Student: The target is a short-chain dehydrogenase from Gammaproteobacteria, possibly just one domain of it: MSVLITGSTDGIGLATAKQLVGQGVDVALHGRNPDKLDAALADVKGVSKGSTVTAFAADLSDLEQVASLAETVLYWTAAAPRGF

The starting binder is this antibody Fv: VH: DVQLQESGPSLVKPSQTLSLTCSVTGDSVTSGSWSWIRKFPGNRLEYMGYVSLSGLTVYNPSLKSRISITRDTSKNQYYLDLNSVTTEDTATYYCANVFSEYWGQGTLVTVSA VL: DIVLTQSPATLSVTPGNSVSLSCRASQSVFEHLHWYQQKSHESPRLLIKAASQRASGIPSRFSGSGSGTDFTLSINSVETEDFGMYFCQQFNIFPFTFGGGTKLEIK

Co-folded model of the target and the binder:
């Protein structure tokens, strides 16, 4: 099972991501700021129990980035997730 | 297996529209998302844009006023139209799926008077 | 747009030796980076998916590593068929972008 969490660099989104990876759910993080997103990714990976964690930076006010984020997440979910 | 094949003119005059066809075999054009990529002289690659499986188009902002990507589900093809070309549009044009795992053979298009 | 800088521009190697090719991103692309090989008169061939996963049919002498901004393609014991161009591509943020390439040539 794979989930994208928009706005997951801090707050409720980050806490949700940590809870889901602790339950074995594969999680994609999202945020606009790549530095904050890198930090969040490291934090969430630290509590993962074998589930896949990745991140996508996107500005949701940019329609091309919104469309491509959706495409990229679908690509990620279709890949061989744990064989990276 | 999916195969992609570009077709179209090899020579286009400046100010005209460059029109290319990609024929898709081994999969339905509506079961994937499909892109156009070009390689300029000097080995610079540019991702031009794509059409999603639902028909949504996403274009590189550098080309947005000039580019159109469309598809024809009955022919299992998708298309590139690039308007108002200049000699700087001379490149090898490739069709590929959206994340570039499969590529066509490429077709050289020269823009010259 | 995210700029991918590949180095070196040209790498000369004797077959049997090992090499590493670098790709650096202007901002983090996490693991969302592909590596391609393109030989003369051919289309690009996917080698490495998502920084580290070998594509189907790719020999085990090819491996990828890195994440964030610093990525490496390693070729262990280069064979004569490996000479050609190598490109990285990020697919994290649209527009997707490619590196300028590294030419691998016989020494």
């Amino acid at each position: 099972m794979s989930v994208l969490i928009t706005g997951s660099t801090d707050g409720i989104g980050l806490a949700t991501a940590k809870q889901l990876v602790g339950q074995g759910v594969d999680v994609a993080l999202h945020g606009r700021n790549p530095d904050k997103l890198d930090a969040a990714l490291a934090d969430v990976k630290g509590v993962s129990k074998g589930s896949t964690v990745t991140a996508f930076a996107a500005d949701l006010s940019d329609l091309e980035q919104v469309a491509s984020l959706a495409e990229t997440v679908l690509y990620w979910t279709a890949a061989a997730p744990r064989g990276f | 297996d999916v195969q992609l094949q570009e077709s179209g003119p090899s020579l286009v005059k400046p100010s005209q529209t460059l029109s290319l066809t990609c024929s898709v075999t081994g999969d339905s054009v509506t079961s994937g998302s499909w892109s156009w990529i070009r390689k300029f002289p000097g080995n610079r690659l540019e991702y031009m844009g794509y059409v999603s499986l639902s028909g949504l188009t996403v274009y590189n902002p550098s080309l947005k006023s000039r580019i159109s990507i469309t598809r024809d589900t009955s022919k299992n093809q998708y298309y590139l139209d690039l308007n108002s070309v200049t000699t700087e549009d001379t490149a090898t044009y490739y069709c590929a799926n959206v994340f570039s795992e499969y590529w066509g053979q490429g077709t050289l298009v020269t823009v010259s008077a | 747009d995210i700029v991918l800088t590949q180095s070196p521009a040209t790498l000369s190697v004797t077959p049997g030796n090992s090499v590493s090719l670098s790709c650096r991103a202007s901002q983090s692309v996490f693991e969302h980076l592909h590596w391609y090989q393109q030989k003369s008169h051919e289309s690009p061939r996917l080698l490495i998916k998502a920084a580290s996963q070998r594509a189907s049919g790719i020999p085990s002498r090819f491996s990828g590593s890195g994440s964030g901004t610093d990525f490496t393609l390693s070729i262990n014991s280069v064979e004569t068929e490996d000479f050609g161009m190598y490109f990285c591509q990020q697919f994290n943020i649209f527009p997707f972008t490619f590196g300028g390439g590294t030419k691998l040539e016989i020494k």

Where do they meet?

Tutor: On a target surface comprising a helical stretch from Pro34 to Leu41, a strand from Thr54 to Ala57, and a helical stretch from Glu64 to Trp76. Numbering runs sequentially along each chain; binder residues are marked VH or VL, and the rest are the target's. All structures and outcomes here are computed, with no experimental confirmation.

Student: In CDR-H3, VH Phe99 rests on Glu71, Thr72 and Tyr75. In CDR-L3, VL Phe91 shares Thr72 and Tyr75, while in CDR-L1, VL Phe30 covers Leu37, Asp38, Leu41 and Ala55. Would VH Phe99Arg with VL Phe30Tyr and VL Phe91Leu make the binder better?

Tutor: Probably not; it looks far worse. No reliable binding arrangement emerges. Losing both rings beside Tyr75 may be costly, but the mutations can't be judged separately.

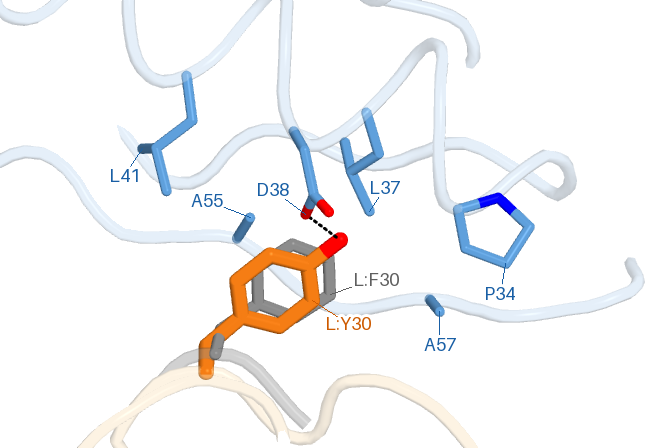
VL Phe30Tyr near target Leu37, Asp38, Leu41 and Ala55, with the old side chain gray, the new one orange and the target blue. Here and below, any dashes link polar atoms that lie close in one sampled model; the text counts only contacts that most of the models share.

Student: VH Ser33, in CDR-H1, hydrogen-bonds to Glu71. My colleague thinks VH Ser33Val with VL Phe30Ala, on the Leu37 patch, weakens binding. Is that true?

Tutor: Yes, the prediction is far worse, again without a dependable complex. Valine has no hydroxyl for Glu71 and alanine covers little surface; either could be responsible.

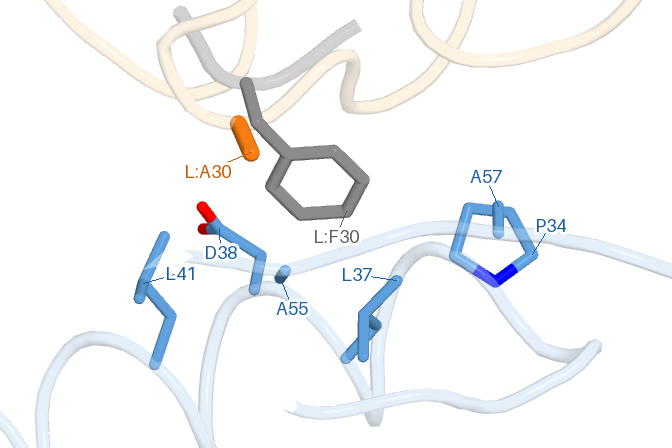
VL Phe30Ala beside target Leu37, Asp38, Leu41 and Ala55.

Student: VH Tyr50, in CDR-H2, lies against Glu71. How does VH Tyr50Phe, with VL Phe30Leu on the Leu37 patch, change affinity?

Tutor: It probably lowers it sharply. VH Phe50 still meets Glu71, but VL Leu30 misses Leu41. Nearby, VL Glu31 and VL His32 lose their hold on Thr54, though VL Glu31 gains a salt bridge to Lys45. A smaller side chain may seat this loop less well.

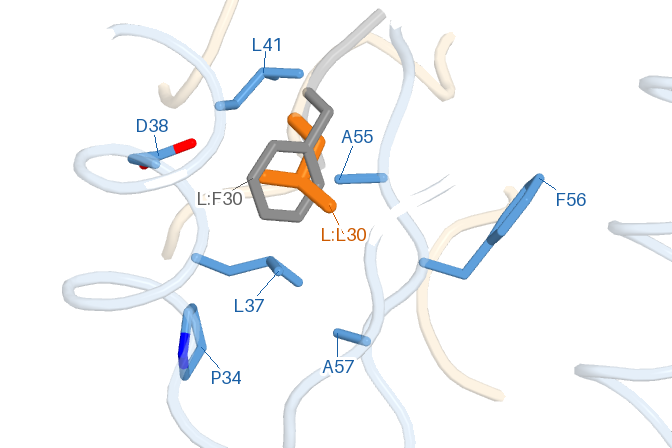
VL Phe30Leu beside target Leu37, Asp38, Leu41 and Ala55.

Student: VH Ser52, in CDR-H2, only grazes Glu71, and VL Phe91 leans on Thr72 and Tyr75. Would VH Ser52Ala with VL Phe91Lys help?

Tutor: Probably not; it looks much worse. VH Ala52 still grazes Glu71, but VL Lys91 only brushes Thr72, and VH Val98 and VH Phe99 come off Glu71. The lost ring may have supported its neighbours.

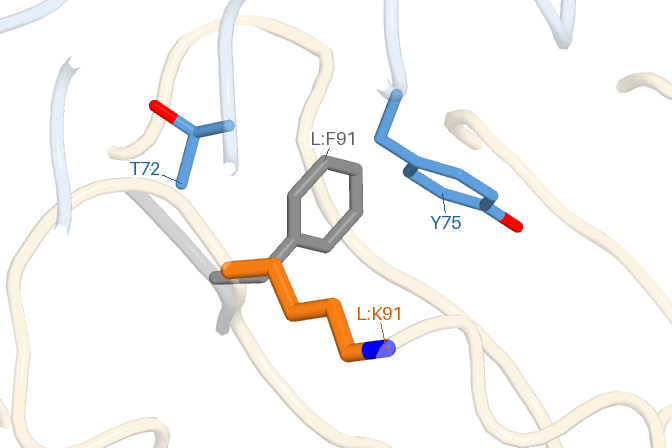
VL Phe91Lys beside target Thr72 and Tyr75.

Student: VL Ser28, in CDR-L1, hydrogen-bonds to Asp38, and VL Phe94, in CDR-L3, touches Glu64 and Ser68. Is my colleague right that VL Ser28Leu with VL Phe94Trp binds more poorly?

Tutor: No, it is predicted to bind more strongly, and becomes the current lead. VL Leu28 lies against Pro34 and Asp38, while VL Trp94 keeps Ser68 but leaves Glu64. Covering the nonpolar proline may outweigh an exposed hydrogen bond, though the pair shares the credit.

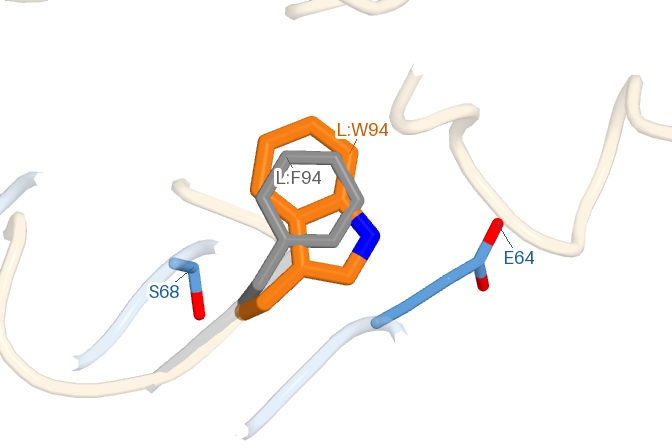
VL Phe94Trp beside target Glu64 and Ser68.

Student: VH Tyr50 still sits on Glu71, and VL Phe30 on the Leu37 patch. What do VH Tyr50Ile and VL Phe30Leu do to affinity?

Tutor: They probably reduce it greatly, and no convincing complex forms. Branched side chains may be poor substitutes for these broad rings.

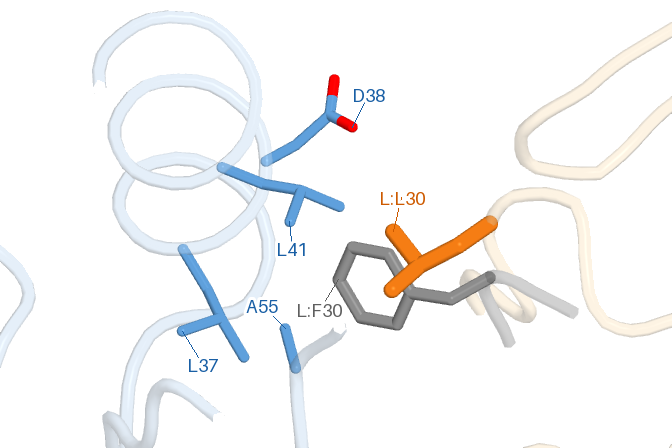
VL Phe30Leu near target Leu37, Asp38, Leu41 and Ala55.

Student: In CDR-H2, VH Tyr50 meets Glu71, VH Leu56 skims Ala67, and the VH Tyr59 backbone hydrogen-bonds to Glu64. Would VH Tyr50Val, VH Leu56Tyr and VH Tyr59Phe improve things?

Tutor: Probably not; the result looks far worse. VH Tyr56 settles on Ala67, but VH Val50 loses the target, VH Phe59 only grazes Glu64, and VH Val98 leaves Glu71. Contact at Ala67 apparently cannot repay those losses.

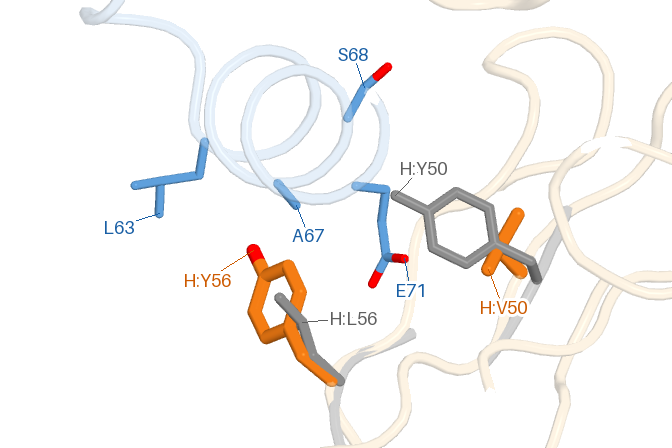
VH Tyr50Val and VH Leu56Tyr beside target Ala67, Ser68 and Glu71.

Student: VL Phe30 covers Leu37, Asp38, Leu41 and Ala55, and VL Asn92, in CDR-L3, skims Ala55 to Ala57. My colleague expects weaker binding from VL Phe30Trp with VL Asn92Ser. Is that so?

Tutor: No, predicted binding is stronger, making this the current lead. VL Trp30 keeps those partners, adds Pro34 and Ala57, and hydrogen-bonds to Asp38; VL Ser92 just brushes Ala57. An indole offers a broad face and an NH donor, which plausibly suits a nonpolar patch bordered by an acid, although the serine may contribute too.

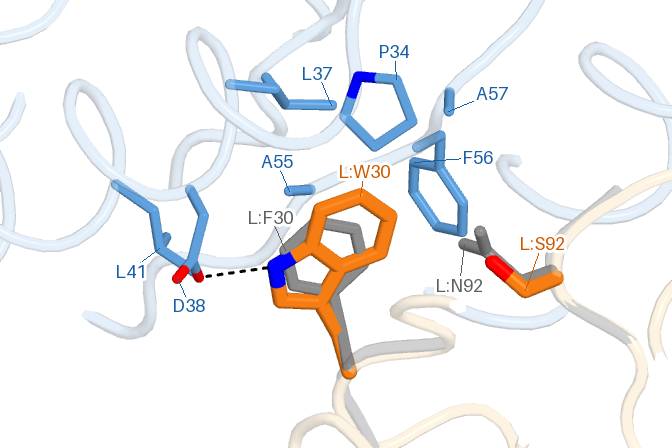
VL Phe30Trp and VL Asn92Ser beside target Pro34, Leu37, Asp38, Leu41, Ala55 and Ala57.

Student: VH Phe99 and VL Phe91 both contact Thr72 and Tyr75, and VL Leu28 covers Pro34 and Asp38. How does affinity respond to VH Phe99Gln, VL Leu28Ser and VL Phe91Leu?

Tutor: It probably falls steeply. VH Gln99 keeps only Tyr75, VL Leu91 moves to Trp76, and VL Ser28 hardly reaches Asp38. The hydrogen bonds to Thr54 also vanish, so the new contacts with Trp76 seem a poor trade.

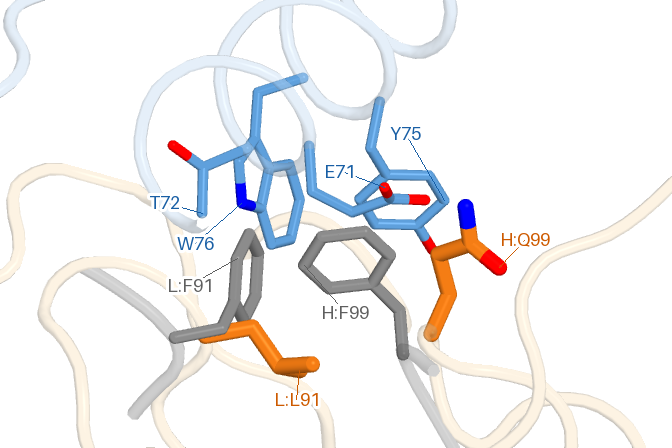
VH Phe99Gln and VL Phe91Leu beside target Glu71, Thr72, Tyr75 and Trp76.

Student: VH Val58, in CDR-H2, touches Glu64, and VH Phe99 spans Glu71, Thr72 and Tyr75. Would VH Val58Leu with VH Phe99Asn be better?

Tutor: Probably not; it looks far worse. VH Leu58 adds Ala67 and Ser68, but VH Asn99 retains only Tyr75. VH Glu101 loses Tyr75, and VH Tyr59 its bond to Glu64. A small amide probably cannot fill the ring's place.

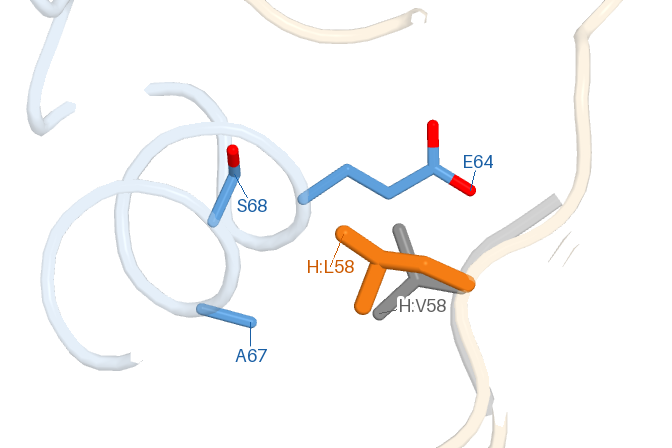
VH Val58Leu beside target Glu64, Ala67 and Ser68.

Student: VH Leu56 grazes Ala67, framework VL Lys49 grazes Tyr75, and VL Phe96, in CDR-L3, grazes Ser68 and Thr72. Does VH Leu56Gly with VL Lys49Leu and VL Phe96Val bind more poorly, as my colleague suspects?

Tutor: Yes, far more poorly in the prediction. VL Leu49 finds Phe84, while VH Gly56 and VL Val96 lose touch with the target. Such light contacts hardly explain so large a drop.

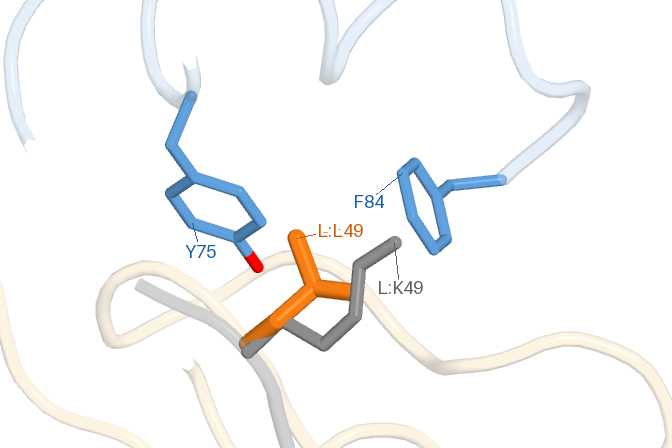
VL Lys49Leu beside target Tyr75 and Phe84.

Student: VL Gln53, in CDR-L2, has no stable contact, VL Phe91 meets Thr72 and Tyr75, and VL Ile93 now rests on Ala57. How do VL Gln53Thr, VL Phe91Tyr and VL Ile93Leu change affinity?

Tutor: They probably raise it, and this step gives the current lead. VL Tyr91 keeps both partners, VL Leu93 switches to Gln65, and VL Thr53 stays clear of the target. Retaining a ring likely preserves the fit at Tyr75, but the contacts don't reveal the source of the gain.

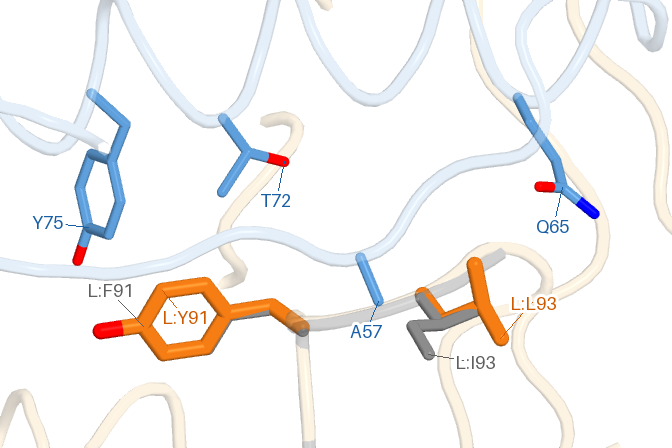
VL Phe91Tyr and VL Ile93Leu beside target Ala57, Gln65, Thr72 and Tyr75.

Student: In CDR-H1, VH Asp27 and VH Gly32 make no lasting contact, while VH Phe99 spans Glu71, Thr72 and Tyr75. Would VH Asp27Leu, VH Gly32Phe and VH Phe99Tyr make a better binder?

Tutor: Probably not; it looks worse. VH Tyr99 keeps those partners and adds hydrogen bonding to Thr72, but VH Glu101 no longer lies against Tyr75. The other new residues remain off the target, so the cause is unclear.

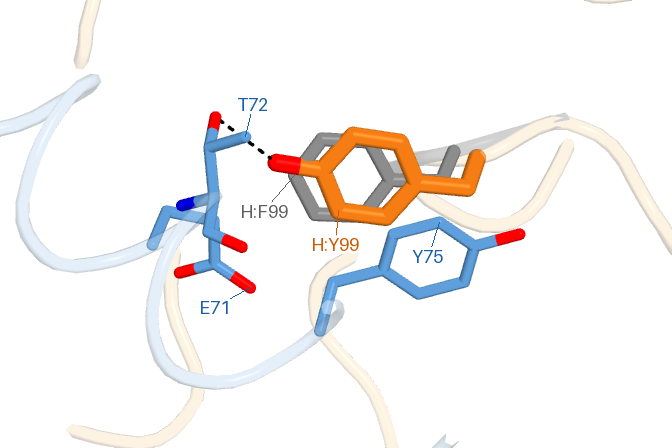
VH Phe99Tyr beside target Glu71, Thr72 and Tyr75.

Student: VH Ser31, in CDR-H1, is clear of the target, and VH Tyr50 rests on Glu71. My colleague thinks VH Ser31Gly with VH Tyr50Ile weakens binding. Do you agree?

Tutor: Yes, the prediction is weaker. Neither new residue holds the target, and VH Val98 slips off Glu71, as it does with valine at VH 50. The ring may help organize this patch.

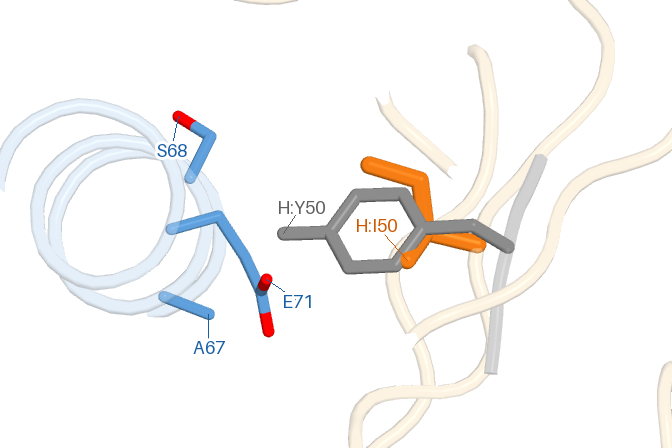
VH Tyr50Ile near target Ala67, Ser68 and Glu71.

Student: VH Ser31 makes no contact, VH Ser33 hydrogen-bonds to Glu71, and VL Phe96 now rests on Ser68. What happens to affinity with VH Ser31Arg, VH Ser33Phe and VL Phe96Ala?

Tutor: It probably drops greatly, with no trustworthy complex. Replacing a small donor with a ring may crowd Glu71, while alanine may leave a gap at Ser68.

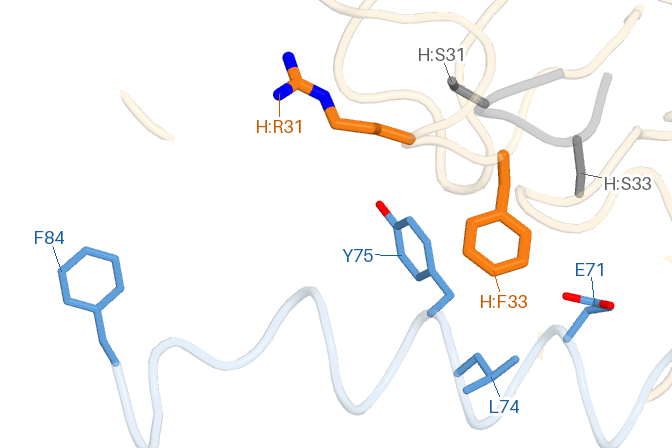
VH Ser33Phe and VH Ser31Arg near target Glu71, Leu74, Tyr75 and Phe84.

Student: VL Lys49 skims Tyr75, and VL Phe96 sits on Ser68. Would VL Lys49Arg with VL Phe96Leu help?

Tutor: Probably not; it looks far worse. VL Arg49 reaches Phe84, VL Leu96 loses the target, and the binder shifts, giving up contacts with Glu64 and Glu71. The ring at VL 96 may brace the interface, though it never changes alone.

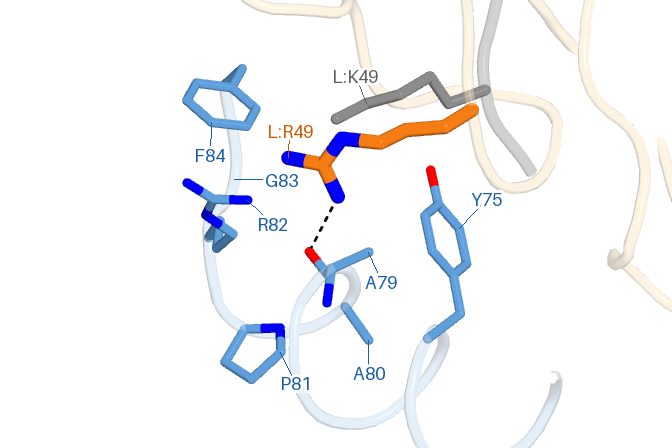
VL Lys49Arg beside target Tyr75 and Ala79 through Phe84.

Student: VH Gly32 is off the target, and VH Phe99 covers Glu71, Thr72 and Tyr75. Is my colleague right that VH Gly32Trp with VH Phe99Val binds more poorly?

Tutor: Yes, according to the prediction. VH Trp32 reaches Arg82 and Phe84, and VH Val99 touches Tyr75 and Phe84 but gives up Glu71 and Thr72. Contact with the target's tail seems not to compensate.

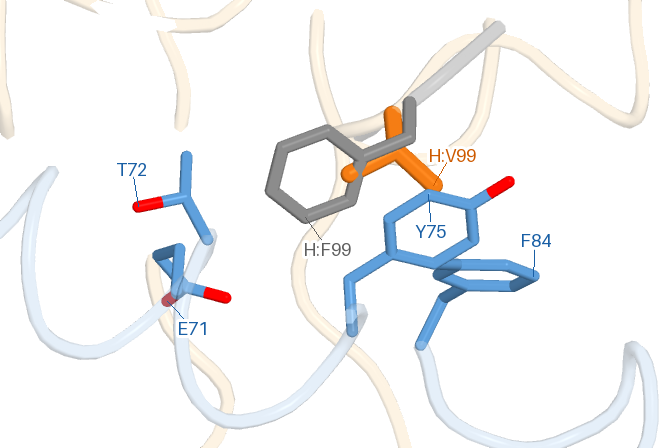
VH Phe99Val beside target Glu71, Thr72, Tyr75 and Phe84.

Student: VH Gly32 has no partner, and VL Leu28 covers Pro34 and Asp38. How does VH Gly32Val with VL Leu28Asn change affinity?

Tutor: It probably lowers it. VL Asn28 hydrogen-bonds to Asp38 but leaves Pro34, and VH Val32 gains no contact. That fits a preference for nonpolar cover at Pro34, although losing the glycine could also strain CDR-H1.

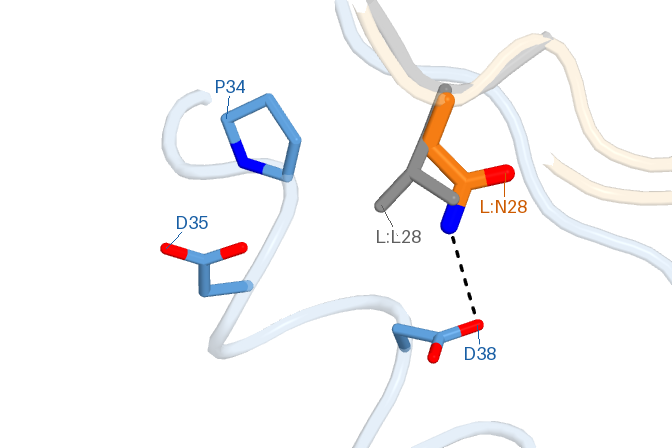
VL Leu28Asn beside target Pro34, Asp35 and Asp38.

Student: Which design is best overall?

Tutor: The one carrying VL Ser28Leu, Phe30Trp, Gln53Thr, Phe91Tyr, Asn92Ser, Ile93Leu and Phe94Trp, with VH unchanged. It is predicted to be far better than the start, with a confidently modelled interface: VH: DVQLQESGPSLVKPSQTLSLTCSVTGDSVTSGSWSWIRKFPGNRLEYMGYVSLSGLTVYNPSLKSRISITRDTSKNQYYLDLNSVTTEDTATYYCANVFSEYWGQGTLVTVSA VL: DIVLTQSPATLSVTPGNSVSLSCRASQLVWEHLHWYQQKSHESPRLLIKAASTRASGIPSRFSGSGSGTDFTLSINSVETEDFGMYFCQQYSLWPFTFGGGTKLEIK

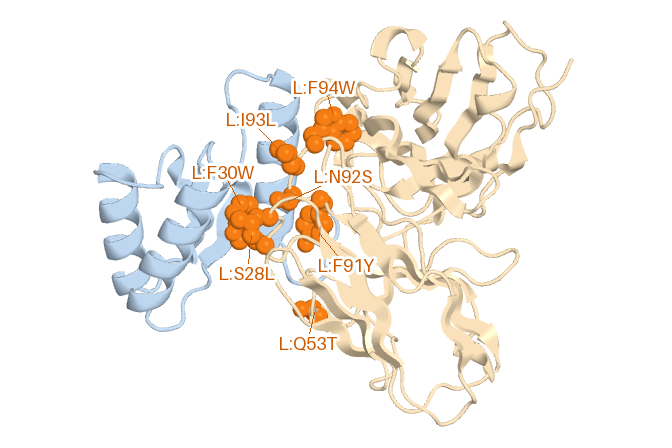
The final complex, with the target pale blue, the binder pale orange and the side chains that differ from the start as orange spheres.

Student: What does this target want from a binder?

Tutor: Around Pro34, Leu37 and Asp38, the predictions favor broad nonpolar cover: leucine at VL 28 and tryptophan at VL 30, which also offers Asp38 a hydrogen bond. VL Glu31 and VL His32 supply polar partners for Thr54.

Along Glu64 to Tyr75, they favor rings at VH 50, VH 99, VL 91, VL 94 and VL 96, with a small donor at VH 33 for Glu71. VH Glu101 and VL His34 hydrogen-bond to Tyr75.

They disfavor swapping those rings for smaller or charged side chains, enlarging VH Gly32, and trading central contacts for Trp76 or Phe84. Since every step combines mutations, each preference at a single position remains an inference.